# Design review: a minibinder against an AsnC-family transcriptional regulator

The target is a transcriptional regulator of the AsnC family from Alphaproteobacteria; the sequence shown may be one domain of it.

Target sequence: MSITEKDDQLINVLRENARMSVTDIASTLGVSRSTAQKRLEKIEEAGVISSYTVVLSEAYQKARVRAHISVTLDAKKTHSVIAKIKDNTSVEEIHSVSGDYDLIVIVSSTTVEMLDKAIDGLIEIDGVERTSTAVILSTKLKR

Starting binder, 88 residues: SNYRYREFVLLDDDGNIVAGAETFPEVLNRLDDILDRRRARDPDALRGRRFFIFYRETEKVYVVDPETLELNRYPAEDRHPDILAMFQ

Computed backbone of the complex, before any changes:
């Protein structure tokens, strides 16, 4: 699928403000609302825009509680366990690992209560046998 | 020390209040600083030690192993009634 100059113009508008209304997009591009809507749908349906997300402030990220949770699980239930872990919005990363544990789960939450809930939620998943939580005191480097 | 009245109070395993903060991430940062200073003076200073974080709002106690950073939660099973008693 090829990206036209008009498609690039729309993408650049969204890069500046992804919450802009279709009416405001149309006004910015100098086209009708129906034309802006069709272009937006084309780009989204083509998968050019993978997802919409937010960029959190540095201050907000520093105020979060972060932890590494090591998990052992019943090998027969690996896929169902991972699927259920993905449903937890406090989970940032899931890694299959070798060694004494099967998964490492990275969690981030705003409060210790939400960390407790994330830990409890992991323990309660059918197929999870054991967890061990290491709290991150501070991050010394992130590339 | 005014740490006693903070939302999160950090204690060593001798029962001394060594820090206090209004948020959990902040008290963890305070713990990190304490661990760095103790290791700098004596690399073996943390062997066999534990640190306790008292959360005033919920009265839960979190226990951190300073060598592994393993976090244990002892709020509901009366494992730390002695710490609860310290805060009357």
């Amino acid at each position: 699928m090829s990206i036209t100059e008009k498609d690039d113009q729309l993408i650049n508008v969204l890069r500046e403000n992804a919450r802009m209304s279709v009416t405001d997009i149309a006004s910015t591009l100098g086209v009708s609302r129906s034309t802006a809507q069709k272009r937006l749908e084309k780009i989204e349906e083509a998968g050019v825009i993978s997802s919409y997300t937010v960029v959190l402030s540095e201050a907000y990220q520093k105020a979060r509680v972060r932890a590494h949770i090591s998990v052992t699980l019943d090998a027969k239930k690996t896929h169902s366990v991972i699927a259920k872990i993905k449903d937890n919005t406090s989970v940032e990363e899931i890694h299959s690992v070798s060694g004494d544990y099967d998964l490492i789960v990275i969690v981030s939450s705003t409060t210790v209560e939400m960390l407790d809930k994330a830990i409890d939620g992991l323990i309660e998943i059918d197929g999870v046998e054991r967890t061990s939580t290491a709290v991150i005191l501070s991050t010394k480097l992130k590339r | 020390s005014n740490y006693r009245y903070r939302e999160f109070v950090l204690l060593d395993d001798d029962g001394n209040i060594v820090a206090g903060a209004e948020t959990f991430p902040e008290v963890l940062n305070r713990l990190d600083d304490i661990l760095d200073r103790r290791r700098a003076r004596d690399p073996d200073a943390l062997r066999g030690r534990r640190f306790f974080i008292f959360y005033r709002e919920t009265e839960k106690v979190y226990v951190v192993d300073p060598e592994t950073l393993e976090l244990n939660r002892y709020p509901a099973e009366d494992r730390h009634p002695d710490i609860l008693a310290m805060f009357q």

Every structure and every outcome below is computed, not measured, so "better" and "worse" describe predicted interfaces rather than observed binding.

## Strand 2 and strand 5

The first variant is A19G + P75M. Once both mutations are made, the binder is predicted to grip the target more tightly than the starting design does, and it becomes the new baseline. Ala19 sits on binder strand 2 and Pro75 on strand 5. Neither has a steady target contact, and neither do Gly19 and Met75. The one recorded gain is nearby, where binder Leu71 now packs against target Thr133. That is a small change, and the contacts do not really explain the improvement or say which mutation matters.

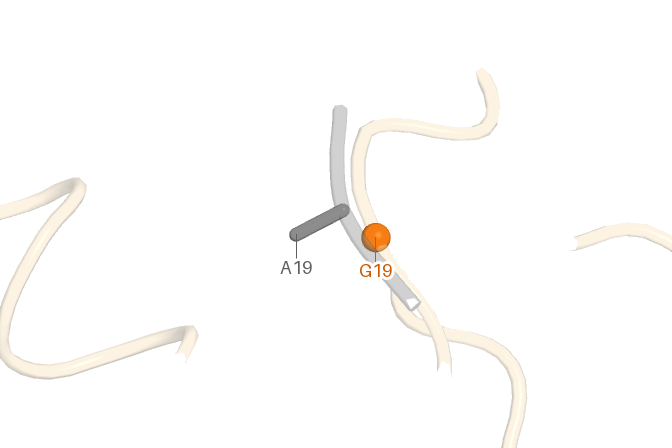
Close-up of A19G, with the old side chain in gray and the new one in orange; no target residue (these would be blue) is close enough to be drawn. These views use one predicted model apiece and draw its polar contacts as dashes; the text counts only contacts that most of the models share.

The next variant, L69I + L71M, stays on strand 5. Its predicted effect on binding is null, and the baseline is kept. In the baseline, Leu69 makes a backbone-to-backbone hydrogen bond with target Val135 and packs on Leu137. Ile69 loses both and has only marginal contact with Thr133, Ala134 and Val135. Met71 keeps the backbone hydrogen bond to Thr133 that Leu71 makes, but its side chain packs on Val135 instead of Thr133. All four side chains are nonpolar, so the surface presented to the target probably changes little in character.

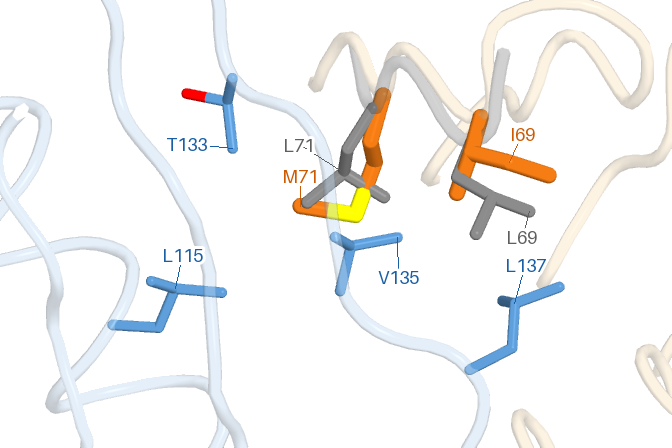
Close-up of L69I and L71M beside target Leu115, Thr133, Val135 and Leu137.

## Helix 1, strand 4 and strand 5

F24K + P25V changes two neighbors on binder helix 1. If you make this pair of mutations, predicted binding goes down by a large margin, so the baseline stays. Phe24 packs on target Val65 and Val112, and Pro25 packs on Ala63 and Arg64. With Lys24 and Val25 the model no longer places the binder reliably, so their contacts cannot be read. A likely contributor is Lys24, which would bring a positive charge to a nonpolar site, though the pair does not separate its effect from that of Val25.

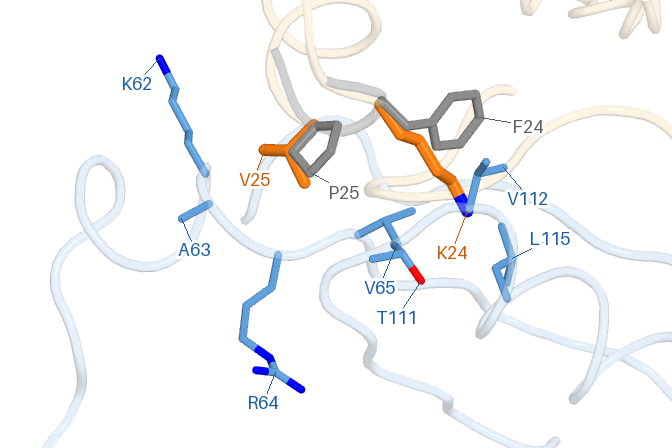
Close-up of F24K and P25V, with the variant laid onto the earlier design's pose, near target Lys62, Ala63, Arg64, Val65, Thr111, Val112 and Leu115.

D32S + L69G combines helix 1 with strand 5. Against the target, this variant is predicted to perform better than the baseline, and it replaces it. Asp32 packs on target Leu137, hydrogen-bonds to Ser138 and forms a salt bridge with Lys140; Ser32 keeps only the Leu137 packing. Leu69 gives up its own packing on Leu137, but Gly69 keeps the backbone hydrogen bond with Val135, which needs no side chain. Binder Leu28 also loses contact with Leu137. The variant therefore scores better with fewer listed contacts, which those contacts do not explain, and the two mutations cannot be credited separately.

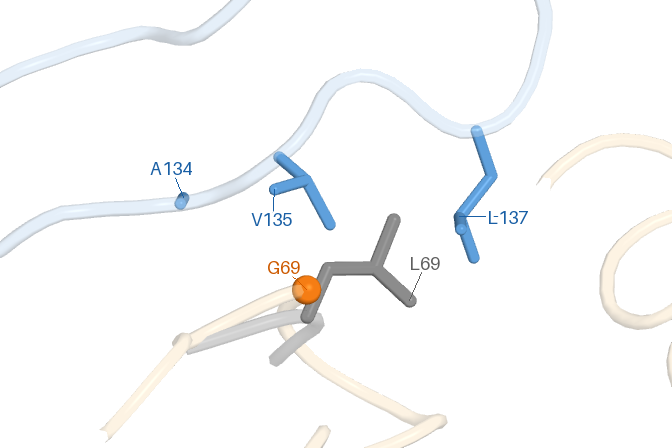
Close-up of L69G beside target Ala134, Val135 and Leu137.

F24S + Y62I pairs helix 1 with strand 4. Once these mutations are made, the binder is predicted to grip the target far more loosely than the baseline, which is retained. Phe24 packs on Val65 and Val112. Tyr62 packs on Val112 and Asp116 and hydrogen-bonds to Asp116. No dependable pose is predicted for the variant, so the contacts of Ser24 and Ile62 are unknown. Both aromatic rings near Val112 are gone, along with the tyrosine hydroxyl, and that combined loss is a reasonable inference for the drop.

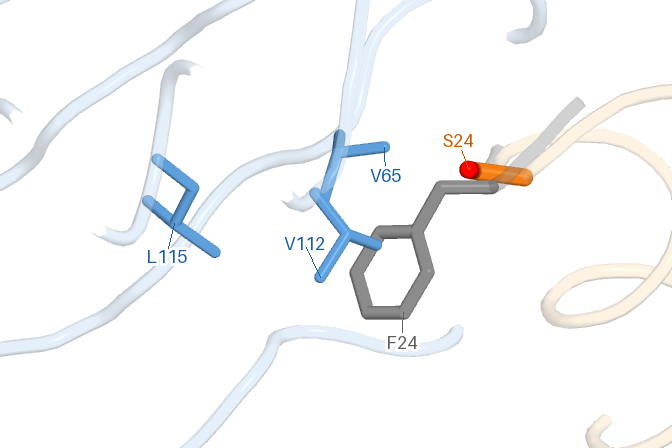
Close-up of F24S beside target Val65, Val112 and Leu115.

## Arg73 and the target's acidic residues

R73L is a single mutation on strand 5. Its predicted effect on binding is strongly unfavorable, and the baseline is unchanged. Arg73 forms salt bridges with target Asp116 and Asp120 and packs on Ile119. Leu73 only packs on Asp116. Extra packing by binder Pro25 on Val65, and by Leu28 and Leu31 on Leu137, does not make up for this, and Asn29 loses its hydrogen bond to the backbone of Lys62. The likely reason is charge: leucine cannot pair with two aspartates.

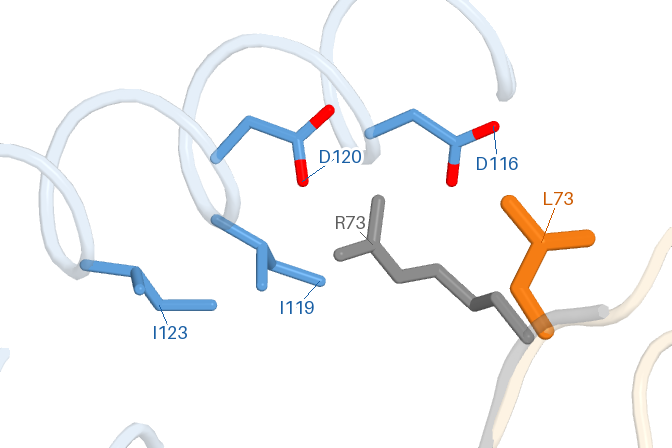
Close-up of R73L beside target Asp116, Ile119, Asp120 and Ile123.

L35N + R73P returns to that position and adds a helix 1 change. If you make both mutations, predicted binding goes down sharply, and the baseline stays in place. Residue 35 has only slight contact with target Leu137, as leucine or as asparagine. Pro73 has no steady target contact, so both salt bridges and the Ile119 packing disappear. Leu71 also stops packing on Thr133, while Pro25 gains Val65. The lost charge pairing is again the plausible cause, although L35N may add to it.

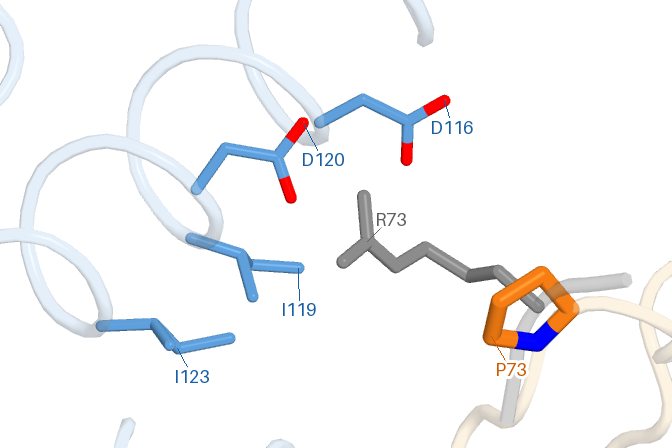
Close-up of R73P beside target Asp116, Ile119, Asp120 and Ile123.

## The loop at residue 57 and the Leu137 side of helix 1

E57P changes a single loop residue. Against the target, the variant is predicted to perform better than the baseline, and it is carried forward. Glu57 lies close to target Glu113, placing two negative charges near each other. Pro57 makes no steady target contact at all. Relief of that repulsion is the simplest inference, since nothing else in the contacts changes.

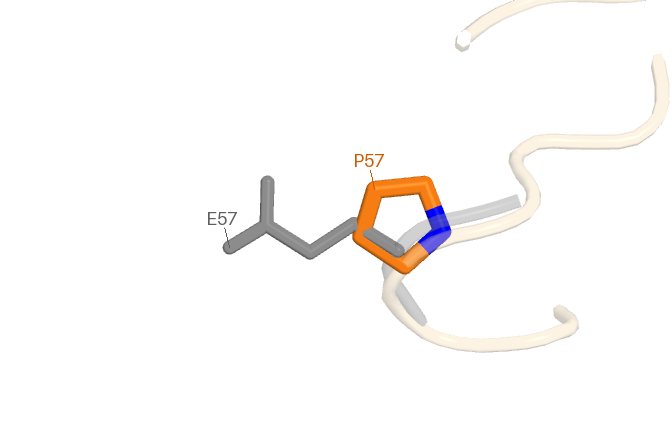
Close-up of E57P; no target residue is close enough to be drawn.

L31Y + S32T changes adjacent helix 1 residues. Once they are in place, the binder is predicted to grip the target about as tightly as the baseline, which is kept. Leu31 has little contact with target Leu137, whereas Tyr31 packs on it. Ser32 does the reverse: it packs on Leu137, and Thr32 hardly reaches it. Elsewhere, binder Val64 gains packing on Val135 and Asp36 loses its salt bridge with Lys140. These gains and losses may simply offset one another.

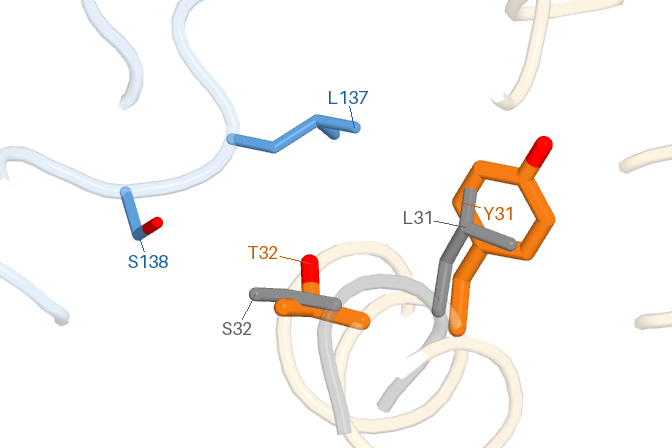
Close-up of L31Y and S32T beside target Leu137 and Ser138.

## Strand 5, helix 1 and strand 1

L71F + L84R joins a strand 5 change to one on helix 2. The predicted effect on binding is unfavorable, and the baseline stands. Leu71 packs on Thr133 and Val135 and makes a backbone hydrogen bond with Thr133. Phe71 keeps all of this and adds Leu115. Neither Leu84 nor Arg84 has a steady target contact. Phe24, Leu28 and Arg73 each gain a contact too, so the contact list does not explain the decline.

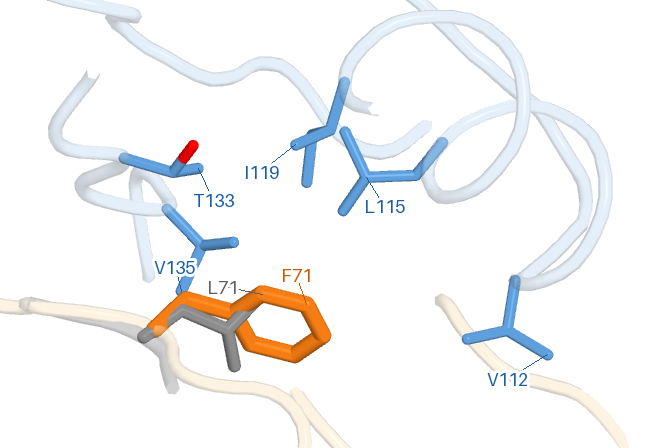
Close-up of L71F beside target Val112, Leu115, Ile119, Thr133 and Val135.

N29H is a single mutation on helix 1. If you make it, predicted binding stays put, and so does the baseline. The Asn29 side chain hydrogen-bonds to the backbone of target Lys62 and packs on that residue. His29 keeps the packing but not the hydrogen bond. That bond probably contributes little by itself.

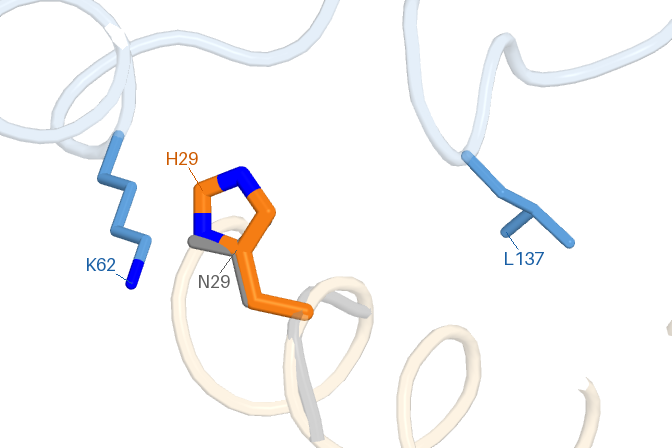
Close-up of N29H beside target Lys62 and Leu137.

F8E changes strand 1. Against the target, this variant is predicted to perform worse than the baseline, which is retained. Phe8 packs on target Val112, while Glu8 has no steady contact. A new hydrogen bond from Ser32 to Ser138 does not compensate. The inference is one of polarity: a charged side chain is a poor substitute for an aromatic ring against valine.

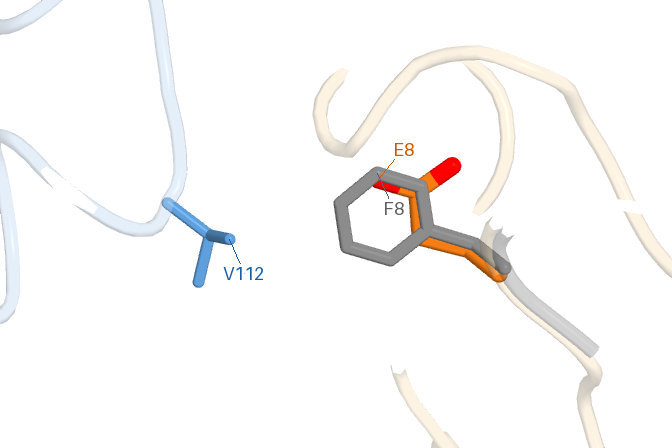
Close-up of F8E beside target Val112.

## Strand 5 and its neighbors

R73L is tried again, now with Ser32, Pro57 and Gly69 in the baseline. Once it is made, the binder is predicted to grip the target far more loosely, and the baseline holds. As before, Arg73's salt bridges with Asp116 and Asp120 and its packing on Ile119 give way to Leu73 packing on Asp116. Ser32 gains a hydrogen bond to Ser138, and Asn29 stops packing on Lys62. The missing positive charge fits both results.

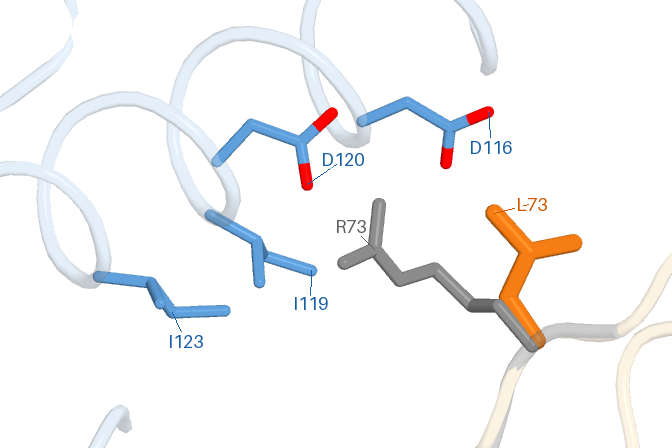
Close-up of R73L in the updated baseline, beside target Asp116, Ile119, Asp120 and Ile123.

Y55F + L71K affects strands 3 and 5. Its predicted effect on binding is strongly unfavorable, and the baseline remains. Phe55 keeps Tyr55's packing on Val112 and Glu113 but loses the hydrogen bond to Glu113. Lys71 has no steady target contact, so Leu71's backbone hydrogen bond and packing both vanish. The whole pose shifts, and Gly69 loses its backbone hydrogen bond with Val135 as well. A charged lysine in place of leucine beside Val135 may be part of the cause, but Y55F is not ruled out.

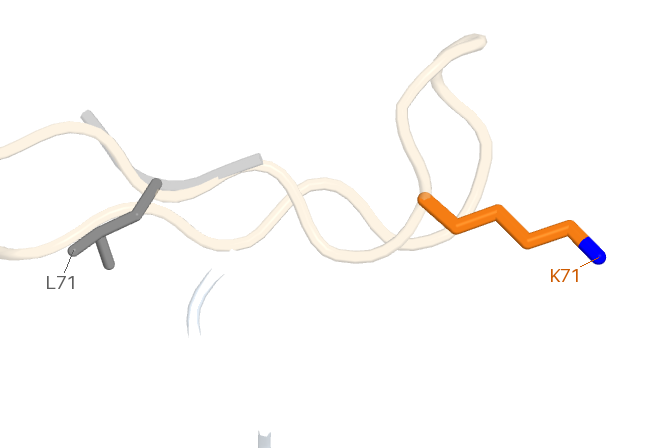
Close-up of L71K, with the old binder laid onto the new pose; no target residue is close enough to be drawn.

Y62R + G69K changes strands 4 and 5. If you make this pair, predicted binding goes down by a wide margin, and the baseline is kept. Tyr62 packs on Val112 and Asp116 and hydrogen-bonds to Asp116, while Gly69 supplies the backbone hydrogen bond with Val135. The model gives no trustworthy placement for Arg62 or Lys69. Losing the tyrosine ring beside Val112 may matter, as may adding a long charged side chain at 69; the pair cannot separate them.

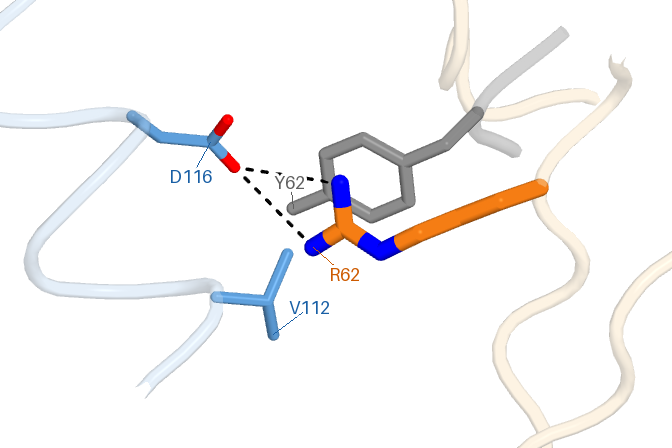
Close-up of Y62R beside target Val112 and Asp116.

F24H + L71E revisits two positions. Against the target, the variant is predicted to perform worse than the baseline, which stays. Phe24 now packs on Val65, Val112 and Leu115; His24 keeps the two valines but not Leu115. Glu71 retains the backbone hydrogen bond to Thr133 and the packing on Val135, but loses the packing on Thr133. Both replacements are more polar than the originals, a likely mismatch with this largely nonpolar surface.

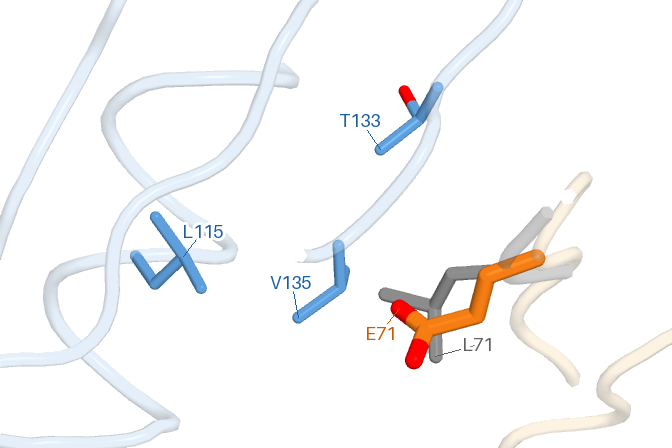
Close-up of L71E beside target Leu115, Thr133 and Val135.

## Helix 1 and strand 3

L35A + F52I trims two large side chains. Once both mutations are made, the binder is predicted to grip the target more tightly than the baseline, and this variant takes its place. Leu35 has only slight contact with target Leu137, and Ala35 has none. Residue 52 has no steady target contact as phenylalanine or isoleucine. Leu31 now packs on Leu137, perhaps because the smaller Ala35 leaves it room, but the share due to each mutation is unknown.

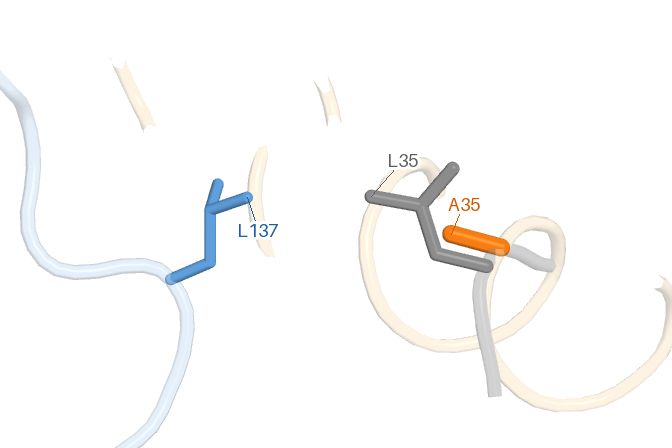
Close-up of L35A beside target Leu137.

This last variant is the best design overall, predicted to be far better than the start. It carries A19G, D32S, L35A, F52I, E57P, L69G and P75M.

Final binder: SNYRYREFVLLDDDGNIVGGAETFPEVLNRLSDIADRRRARDPDALRGRRFIIFYRPTEKVYVVDPETGELNRYMAEDRHPDILAMFQ

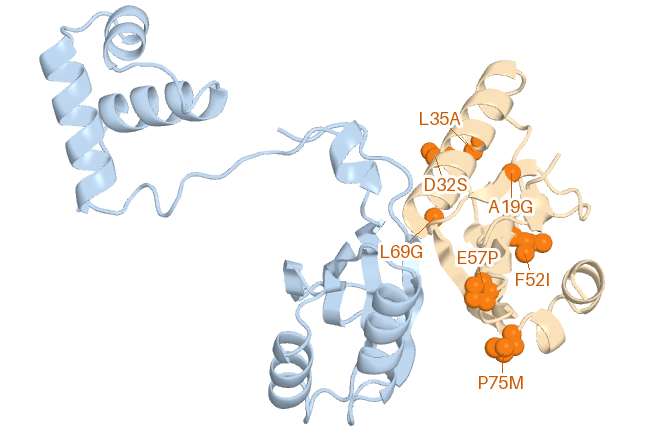
The whole final complex, with the target in pale blue, the binder in pale orange, and side chains that differ from the start as orange spheres.

## What this target wants from a binder

The predictions favor a nonpolar, largely aromatic patch around target Val112, flanked by a positive charge facing Asp116 and Asp120. Arg73 is the clearest requirement: leucine alone fails there twice, and proline fails in a pair. Position 8 favors phenylalanine over glutamate, also in a single swap.

Phe24 and Tyr62 look important, but their replacements were only tested in pairs. Lysine, serine and histidine at 24 all accompany losses, as do isoleucine and arginine at 62. Position 71 favors leucine; methionine appears in a neutral pair, while phenylalanine, lysine and glutamate appear in worse ones. Position 69 seems to need little side chain: glycine sits in an improved pair and lysine in a failed one.

Asn29 tolerates histidine, and serine at 32 is acceptable despite losing polar contacts. Near target Glu113, the predictions favor avoiding another acidic residue, as E57P shows on its own. Finally, a longer contact list is not a reliable guide here: some variants improve while losing contacts, and others decline while gaining them.